# Designing a minibinder against ClpS

The target is the ATP-dependent Clp protease adapter protein ClpS from Clostridiaceae.

Target sequence: MTQKTVLKQKPQLKIKPPSMYKVIIHNDDYTTMEFVVEVLIKIFEKSAVEATKIMYDVHRRGIGVAGVYVYDIAATKIMQAVKMAESSGFPLKFSMEEE

Starting binder sequence: GTMKVKISDSNGVKLSAILEKNKDGLYYFFVTDSDGETFVLIFEREDDNTYILWSPTIYEIRKDQLTDEILDKFMDAIEEFEQ

Here is the predicted structure of the unmutated complex.
Amino acid sequence: MTQKTVLKQKPQLKIKPPSMYKVIIHNDDYTTMEFVVEVLIKIFEKSAVEATKIMYDVHRRGIGVAGVYVYDIAATKIMQAVKMAESSGFPLKFSMEEE
Amino acid sequence: GTMKVKISDSNGVKLSAILEKNKDGLYYFFVTDSDGETFVLIFEREDDNTYILWSPTIYEIRKDQLTDEILDKFMDAIEEFEQ
């Protein structure tokens, strides 16, 4: 018997039931208000009115809720938003917390 | 710590990913498919031979790409990362 075959069984893969998570967008001194609205519309699928309201929450309160999603969708949207921000040269940060 | 991973199967699926382990101990794959679409796969390693996929919605949406063969290769990448 070779070491390559160590009698390893195929790993068991379990699928976790979905939970809902809030995506939180954080204020910083460098990201423009226009870019925040653009991210909220494009990635988080907000209307222009909703995105503007959230952007003002971020500016005035330091944080805003970008949306509520199941975990893997929230993680995917955060990754996409961070990549968009990095591509535009902005340090925009997101977090998520279980609802 | 990160690890670049290229994963393909016998049916022509090709994925590239960056693997990192977050501070909670979960394994994040930042995946890009051959069409340039991006998504995140998240695994928990429960023990030496058991993985929990924390990405049930992505799994369901992308069943055509996330075959058993492909998922096994993601888990193999985690084992390599820990070596």
């Amino acid at each position: 018997m070779t070491q390559k075959t160590v009698l390893k069984q195929k790993p068991q893969l379990k699928i976790k039931p979905p939970s809902m998570y809030k995506v939180i967008i954080h204020n910083d001194d460098y990201t423009t208000m226009e870019f925040v609205v653009e991210v909220l519309i494009k990635i988080f699928e907000k209307s222009a009115v909703e995105a503007t309201k959230i952007m003002y929450d971020v500016h005035r309160r330091g944080i805003g809720v970008a949306g509520v999603y199941v975990y893997d969708i929230a993680a995917t949207k955060i990754m996409q938003a961070v990549k968009m921000a990095e591509s535009s040269g902005f340090p925009l940060k997101f977090s998520m917390e279980e609802e | 710590g990160t690890m670049k991973v290229k994963i393909s199967d016998s049916n022509g699926v090709k994925l590239s990913a960056i693997l990192e382990k977050n501070k909670d101990g979960l394994y994040y794959f930042f995946v890009t498919d051959s069409d340039g679409e991006t998504f995140v796969l998240i695994f928990e390693r429960e023990d030496d031979n058991t993985y929990i996929l924390w990405s049930p919605t992505i799994y369901e949406i992308r069943k055509d790409q996330l075959t058993d063969e492909i998922l096994d290769k993601f888990m193999d990448a985690i084992e390599e990362f820990e070596q």

All structures and binding outcomes here are computed, and none has been tested by experiment.

## Design 1

Q: What does p.Val40Ile+p.Leu53Ala do to the starting binder?

A: Computed binding goes down. Originally, binder Val40 in strand 4 rests against target Ala75, Thr76 and Met79, while binder Leu53 in strand 5 covers target Leu13 and Ile15. Alanine may leave that greasy patch exposed, but the complex cannot be modelled reliably, and either replacement could be responsible.

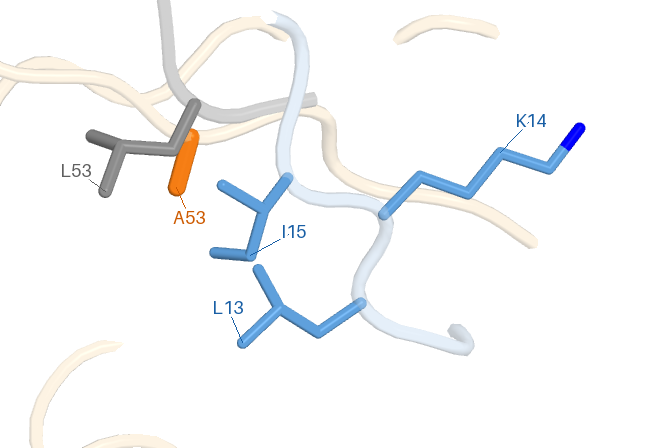
The p.Leu53Ala site, with the old side chain gray, the new one orange, and target Leu13, Lys14 and Ile15 blue. These views use one predicted model apiece and draw its polar contacts as dashes; only those that persist from model to model count as bonds in the text.

## Design 2

Q: How does p.Tyr51Gln+p.Leu71Ala compare with the start?

A: It is predicted to be damaging. Binder Tyr51 in strand 5 and Leu71 in helix 2 originally meet target Pro11 and Leu13, respectively. Both replacements remove nonpolar surface, which may explain why no dependable binding arrangement emerges.

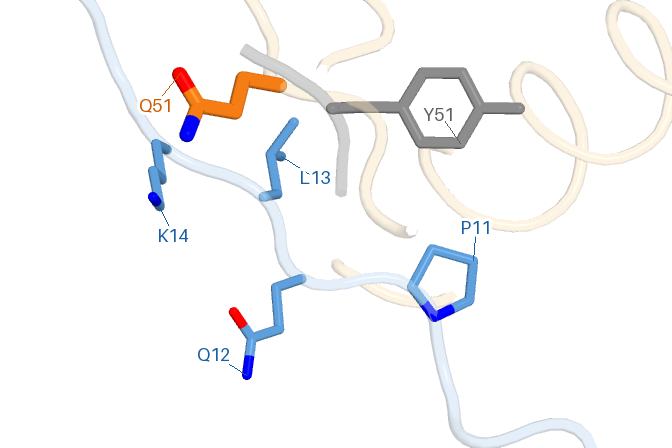
The p.Tyr51Gln replacement laid onto the earlier pose, beside target Pro11, Gln12, Leu13 and Lys14.

## Design 3

Q: What follows from p.Leu53Trp+p.Ser55Lys?

A: Computed binding falls, and the binder's placement becomes uncertain. Tryptophan may be too bulky for leucine's place against target Leu13 and Ile15. The binder's loop residue Ser55 originally touches target Asp72, where lysine offers a complementary charge but might lack room.

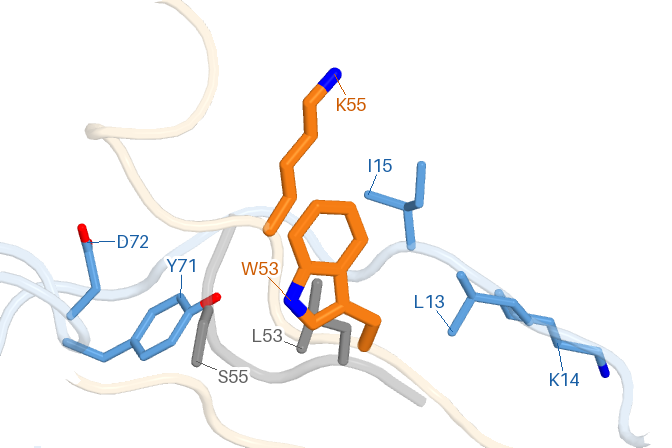
The p.Leu53Trp+p.Ser55Lys sites with target Leu13, Lys14, Ile15, Tyr71 and Asp72.

## Design 4

Q: What does p.Leu53Phe do alone?

A: Computed binding goes up, making this the best design so far. Like leucine, binder Phe53 contacts target Leu13 and Ile15 and forms backbone hydrogen bonds with target Lys14 and Lys16. Its ring probably fills the hydrophobic patch better. Binder Ile42 and Ile58 gain contacts with target Asp72 and Thr76, respectively, although binder Pro56, Tyr59 and Leu71 lose some packing.

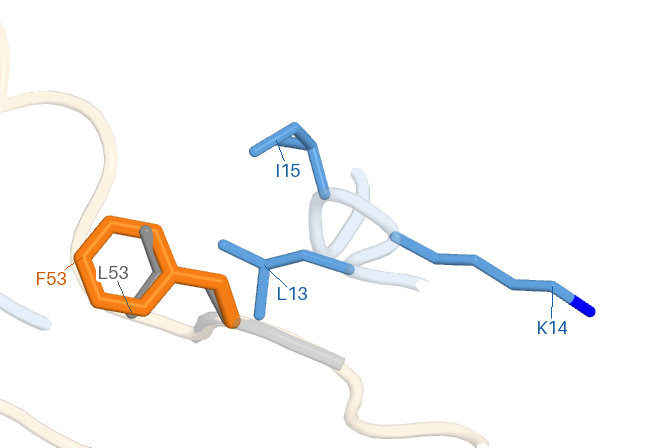
The p.Leu53Phe replacement beside target Leu13, Lys14 and Ile15.

## Design 5

Q: With Phe53 carried forward, how does p.Pro56Ile fare?

A: The prediction is that it is damaging. In binder helix 1, isoleucine keeps proline's contact with target Ile15 and adds a backbone hydrogen bond to target Asp72. The contacts do not explain the decline; proline's rigidity may help shape the start of the helix.

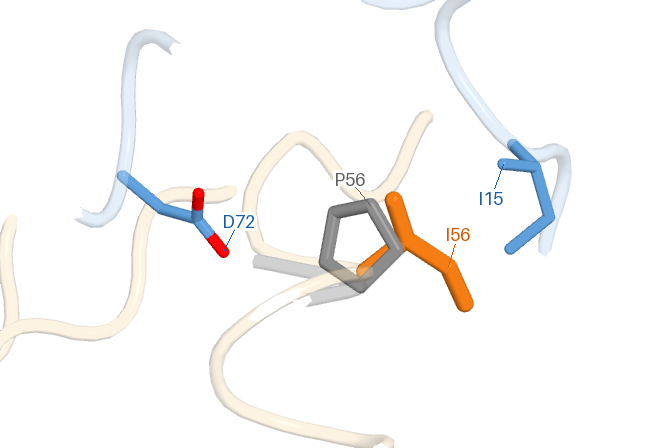
The p.Pro56Ile replacement with target Ile15 and Asp72.

## Design 6

Q: What is the effect of p.Phe30Glu+p.Asp72Glu in the binder?

A: The pair is predicted to be advantageous and is kept. In strand 3, binder Glu30 retains phenylalanine's contact with target Met79 and adds a salt bridge to target Lys83. In helix 2, binder Asp72 only grazes target Lys10, whereas the longer Glu72 forms a salt bridge with it. Either charge pairing could account for the gain.

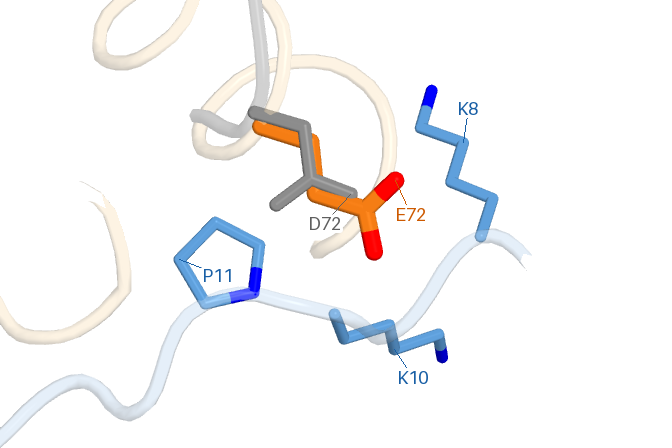
The binder's p.Asp72Glu replacement near target Lys8, Lys10 and Pro11.

## Design 7

Q: How does the best design so far respond to p.Thr38Leu+p.Ile58Asn?

A: Computed binding drops sharply. Binder Leu38 in strand 4 keeps threonine's contacts with target Met79 and Gln80 and also reaches Lys83. In helix 1, binder Asn58 trades isoleucine's packing against target Asp72 and Ile73 for a hydrogen bond to target Thr76. Lost hydrophobic cover plausibly outweighs the additions, though neither replacement is tested alone.

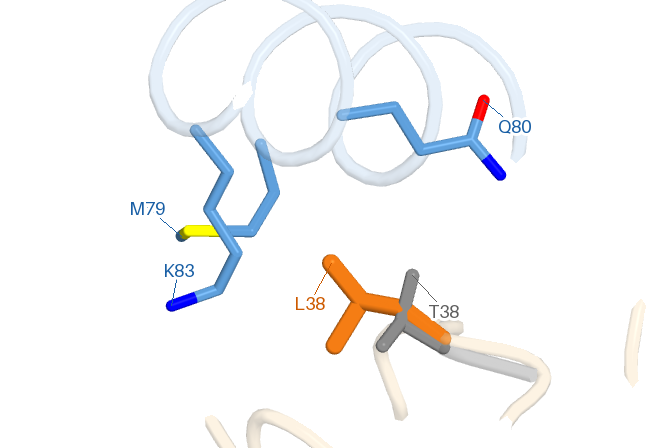
The p.Thr38Leu site with target Met79, Gln80 and Lys83.

## Design 8

Q: What happens with p.Trp54Asp, in the loop after strand 5?

A: It is predicted to be severely damaging. Binder Trp54 lies against target Lys16 and Tyr71, but aspartate reaches only Tyr71. Binder Ile42 also loses target Asp72, and binder Phe53 loses target Ile15. The broad ring appears to support neighbouring contacts, and no salt bridge to target Lys16 forms in compensation.

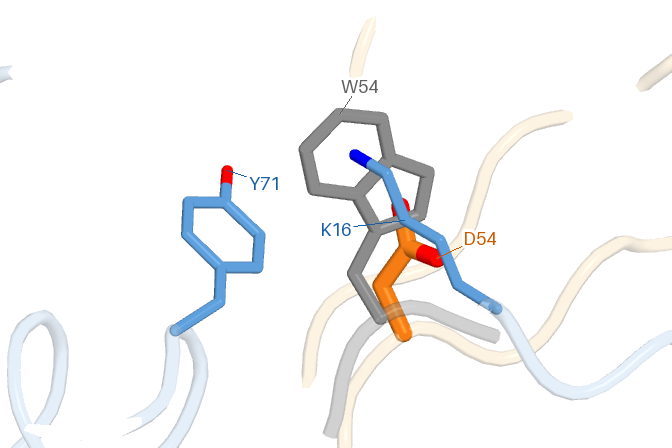
The p.Trp54Asp replacement beside target Lys16 and Tyr71.

## Design 9

Q: Which way does p.Phe39Ser move computed binding?

A: Far down, with no trustworthy model of the complex. Binder Phe39 in strand 4 only brushes target Thr76 and Met79, so direct contacts explain little. Its ring may instead stabilize the binder's own fold.

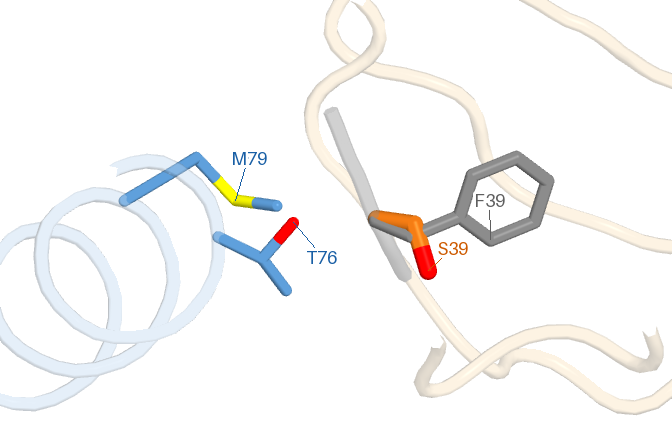
The p.Phe39Ser replacement overlaid on the earlier pose, near target Thr76 and Met79.

## Design 10

Q: What comes of p.Phe53Leu, which restores the starting residue?

A: Computed binding goes down. Leucine keeps the same target partners, and binder Ile52, Pro56 and Tyr59 regain packing, but the salt bridge from binder Glu72 to target Lys10 disappears. As in design 4, phenylalanine seems the better fit against target Leu13 and Ile15.

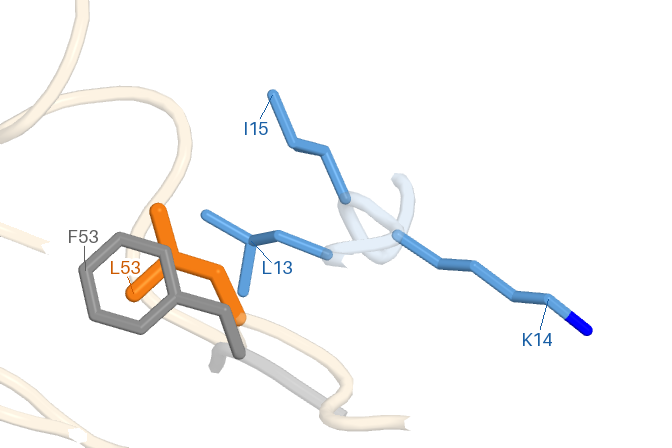
The p.Phe53Leu site with target Leu13, Lys14 and Ile15.

## Design 11

Q: How does p.Tyr51Gln+p.Thr57Tyr fare?

A: Computed binding falls steeply. Binder Gln51 still touches target Pro11 but loses backbone pairing with target Lys14. In helix 1, binder Tyr57 stays against target Val70 and Ile73 but lacks threonine's side-chain hydrogen bond to target Asp72. Binder Phe53 and Glu72 also lose their bonds to target Lys16 and Lys10, respectively, suggesting a wider disturbance.

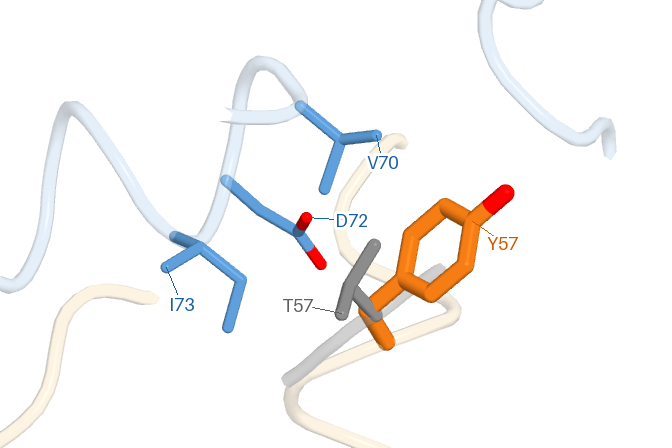
The p.Thr57Tyr replacement among target Val70, Asp72 and Ile73.

## Design 12

Q: What is predicted for p.Val13Leu+p.Trp54Gly?

A: A strongly damaging effect. Binder position 13, in strand 2, has no lasting target contact with either side chain. Binder Gly54 gives up target Lys16 and Tyr71 and merely skims Asp72. Other contacts along target Gln12 to Lys14 vanish, despite gains at Lys10 and Pro11. Given design 8, losing tryptophan is the likelier cause.

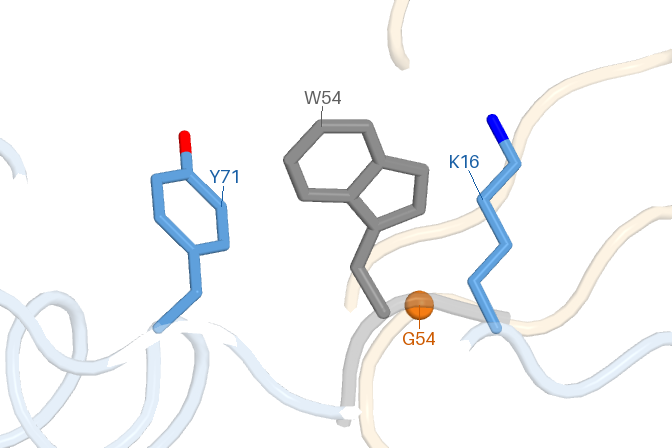
The p.Trp54Gly site with target Lys16 and Tyr71.

## Design 13

Q: What does p.Asn22Lys+p.Asp68Glu do?

A: Computed binding rises, and both replacements are carried forward. Binder position 22, in strand 2, makes no persistent target contact before or after. In helix 2, binder Glu68 just reaches target Lys10, which aspartate does not steadily touch, while binder Ile42 loses target Asp72. Charge attraction may help, but these contacts leave the gain unexplained.

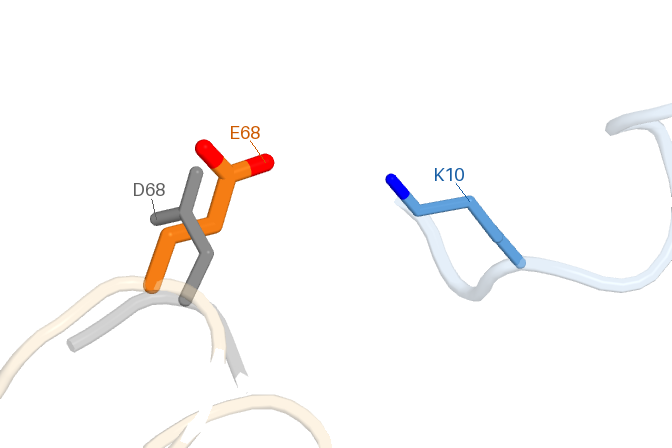
The p.Asp68Glu replacement near target Lys10.

## Design 14

Q: How does p.Thr50Ile+p.Trp54Gly compare with the best design so far?

A: Computed binding is much lower, and the binder cannot be placed reliably. Beforehand, binder Thr50 in strand 5 meets target Lys14, and binder Trp54 spans target Lys16 and Tyr71. The missing ring is again the suspect, leaving isoleucine's effect unknown.

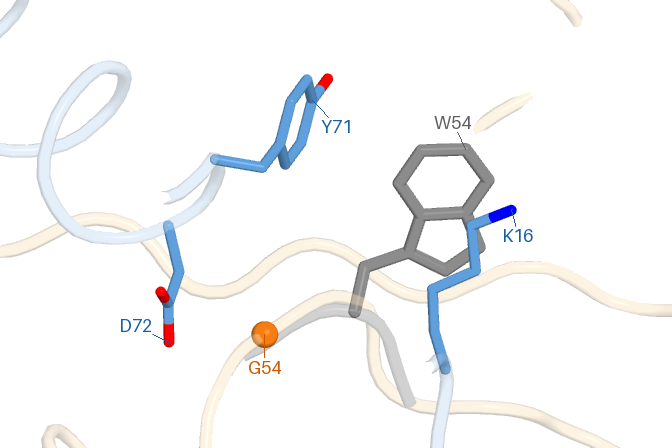
The p.Trp54Gly replacement laid onto the earlier pose, with target Lys16, Tyr71 and Asp72.

## Design 15

Q: What results from p.Arg45Lys+p.Tyr51Trp?

A: The pair is predicted to be tolerated, with about the same binding, and is not kept. Binder position 45, in strand 4, has no stable target partner either way. Binder Trp51 preserves backbone pairing with target Gln12 and Lys14 and gains packing against Pro11, perhaps offsetting the contact lost between binder Phe43 and target Leu13.

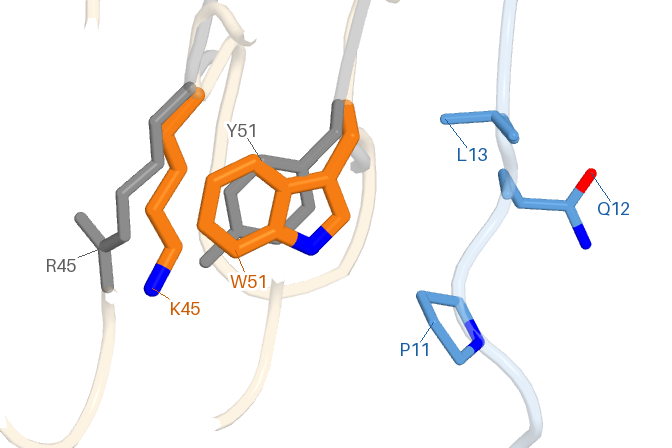
The p.Arg45Lys+p.Tyr51Trp sites with target Pro11, Gln12 and Leu13.

## Design 16

Q: What is the outcome of p.Ser55Asn+p.Ile61Leu?

A: Computed binding goes far down, leaving no convincing bound arrangement. Binder Ser55 previously sits against target Asp72, while binder Ile61 in helix 1 scarcely meets target Ile73. Together with design 3, this suggests limited room at position 55, although both designs carry a second replacement.

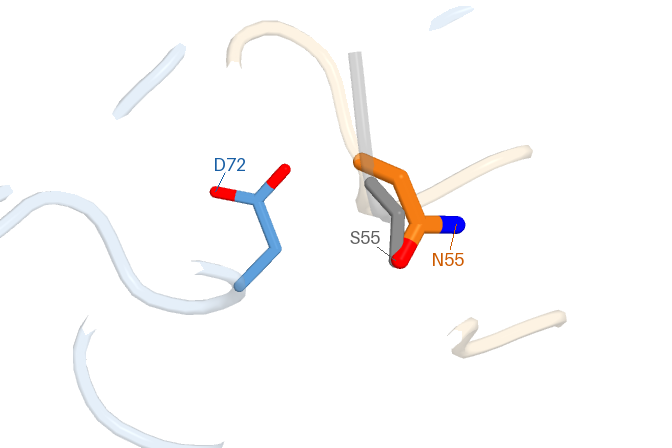
The p.Ser55Asn replacement beside target Asp72.

## Design 17

Q: How does p.Ile52Leu, in strand 5, affect the design?

A: It is predicted to be damaging. The side chain's contact shifts from target Lys16 to Lys14, and binder Glu46 loses its salt bridge to that same Lys14. Isoleucine branches nearer the backbone, which generally suits strands and may leave room for the bridge.

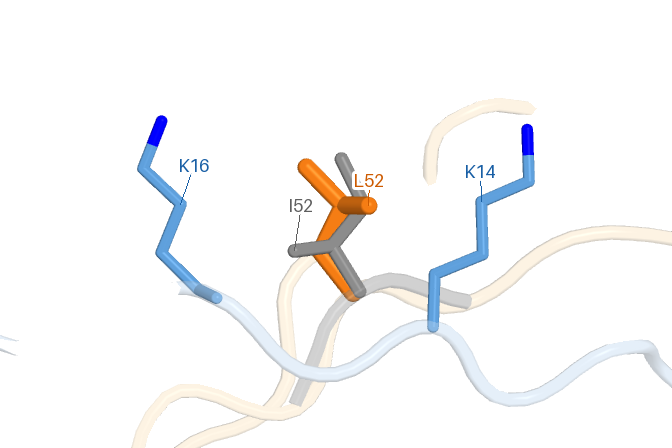
The p.Ile52Leu site with target Lys14 and Lys16.

## Design 18

Q: What happens with p.Phe39Met+p.Leu71Met?

A: Computed binding drops greatly, and the modelled complex is unreliable. Binder Phe39 has only glancing contact with target Thr76 and Met79, as does binder Leu71 with target Leu13. Flexible methionines may unsettle the binder's internal packing, consistent with design 9.

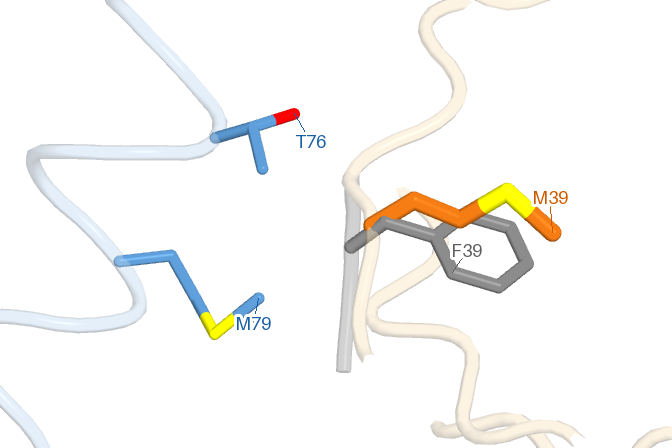
The p.Phe39Met replacement near target Thr76 and Met79.

## What the target wants from a binder

Design 13 is the best overall, with predicted binding far above the start. It carries p.Asn22Lys+p.Phe30Glu+p.Leu53Phe+p.Asp68Glu+p.Asp72Glu.

Final binder sequence: GTMKVKISDSNGVKLSAILEKKKDGLYYFEVTDSDGETFVLIFEREDDNTYIFWSPTIYEIRKDQLTEEILEKFMDAIEEFEQ

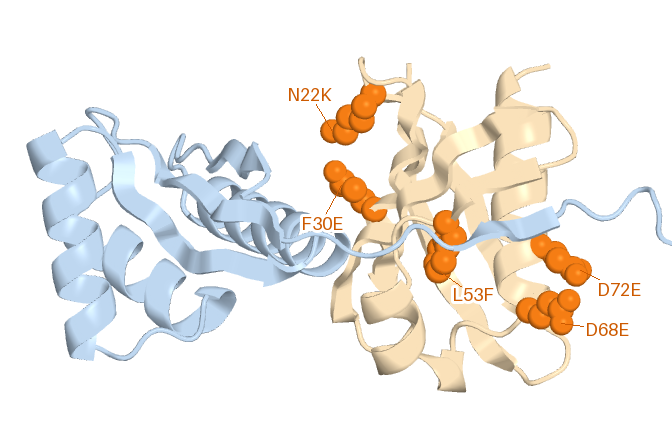
The whole final complex, with the target pale blue, the binder pale orange, and side chains that differ from the start as orange spheres.

The predictions favor a binder that pairs its backbone with target Gln12, Lys14 and Lys16, here through Asn49, Tyr51 and Phe53. Along this binder edge, they prefer an aromatic residue at 51, isoleucine at 52, phenylalanine at 53 over target Leu13 and Ile15, and tryptophan at 54 against target Lys16 and Tyr71.

On the target helix, they favor nonpolar packing from binder Val40, Ile42 and Ile58, with binder Thr57 hydrogen bonding to target Asp72. Binder glutamates at 30 and 46 complement target Lys83 and Lys14. Those at 68 and 72 are less certain contributors, since each arrives with another replacement and neither holds a steady salt bridge in the final model.

In the binder, the predictions argue against replacing Trp54, Pro56 or Phe39, even though Phe39 hardly meets the target. Paired replacements also suggest avoiding larger residues at 55, a polar side chain at 58, and alanine or tryptophan at 53.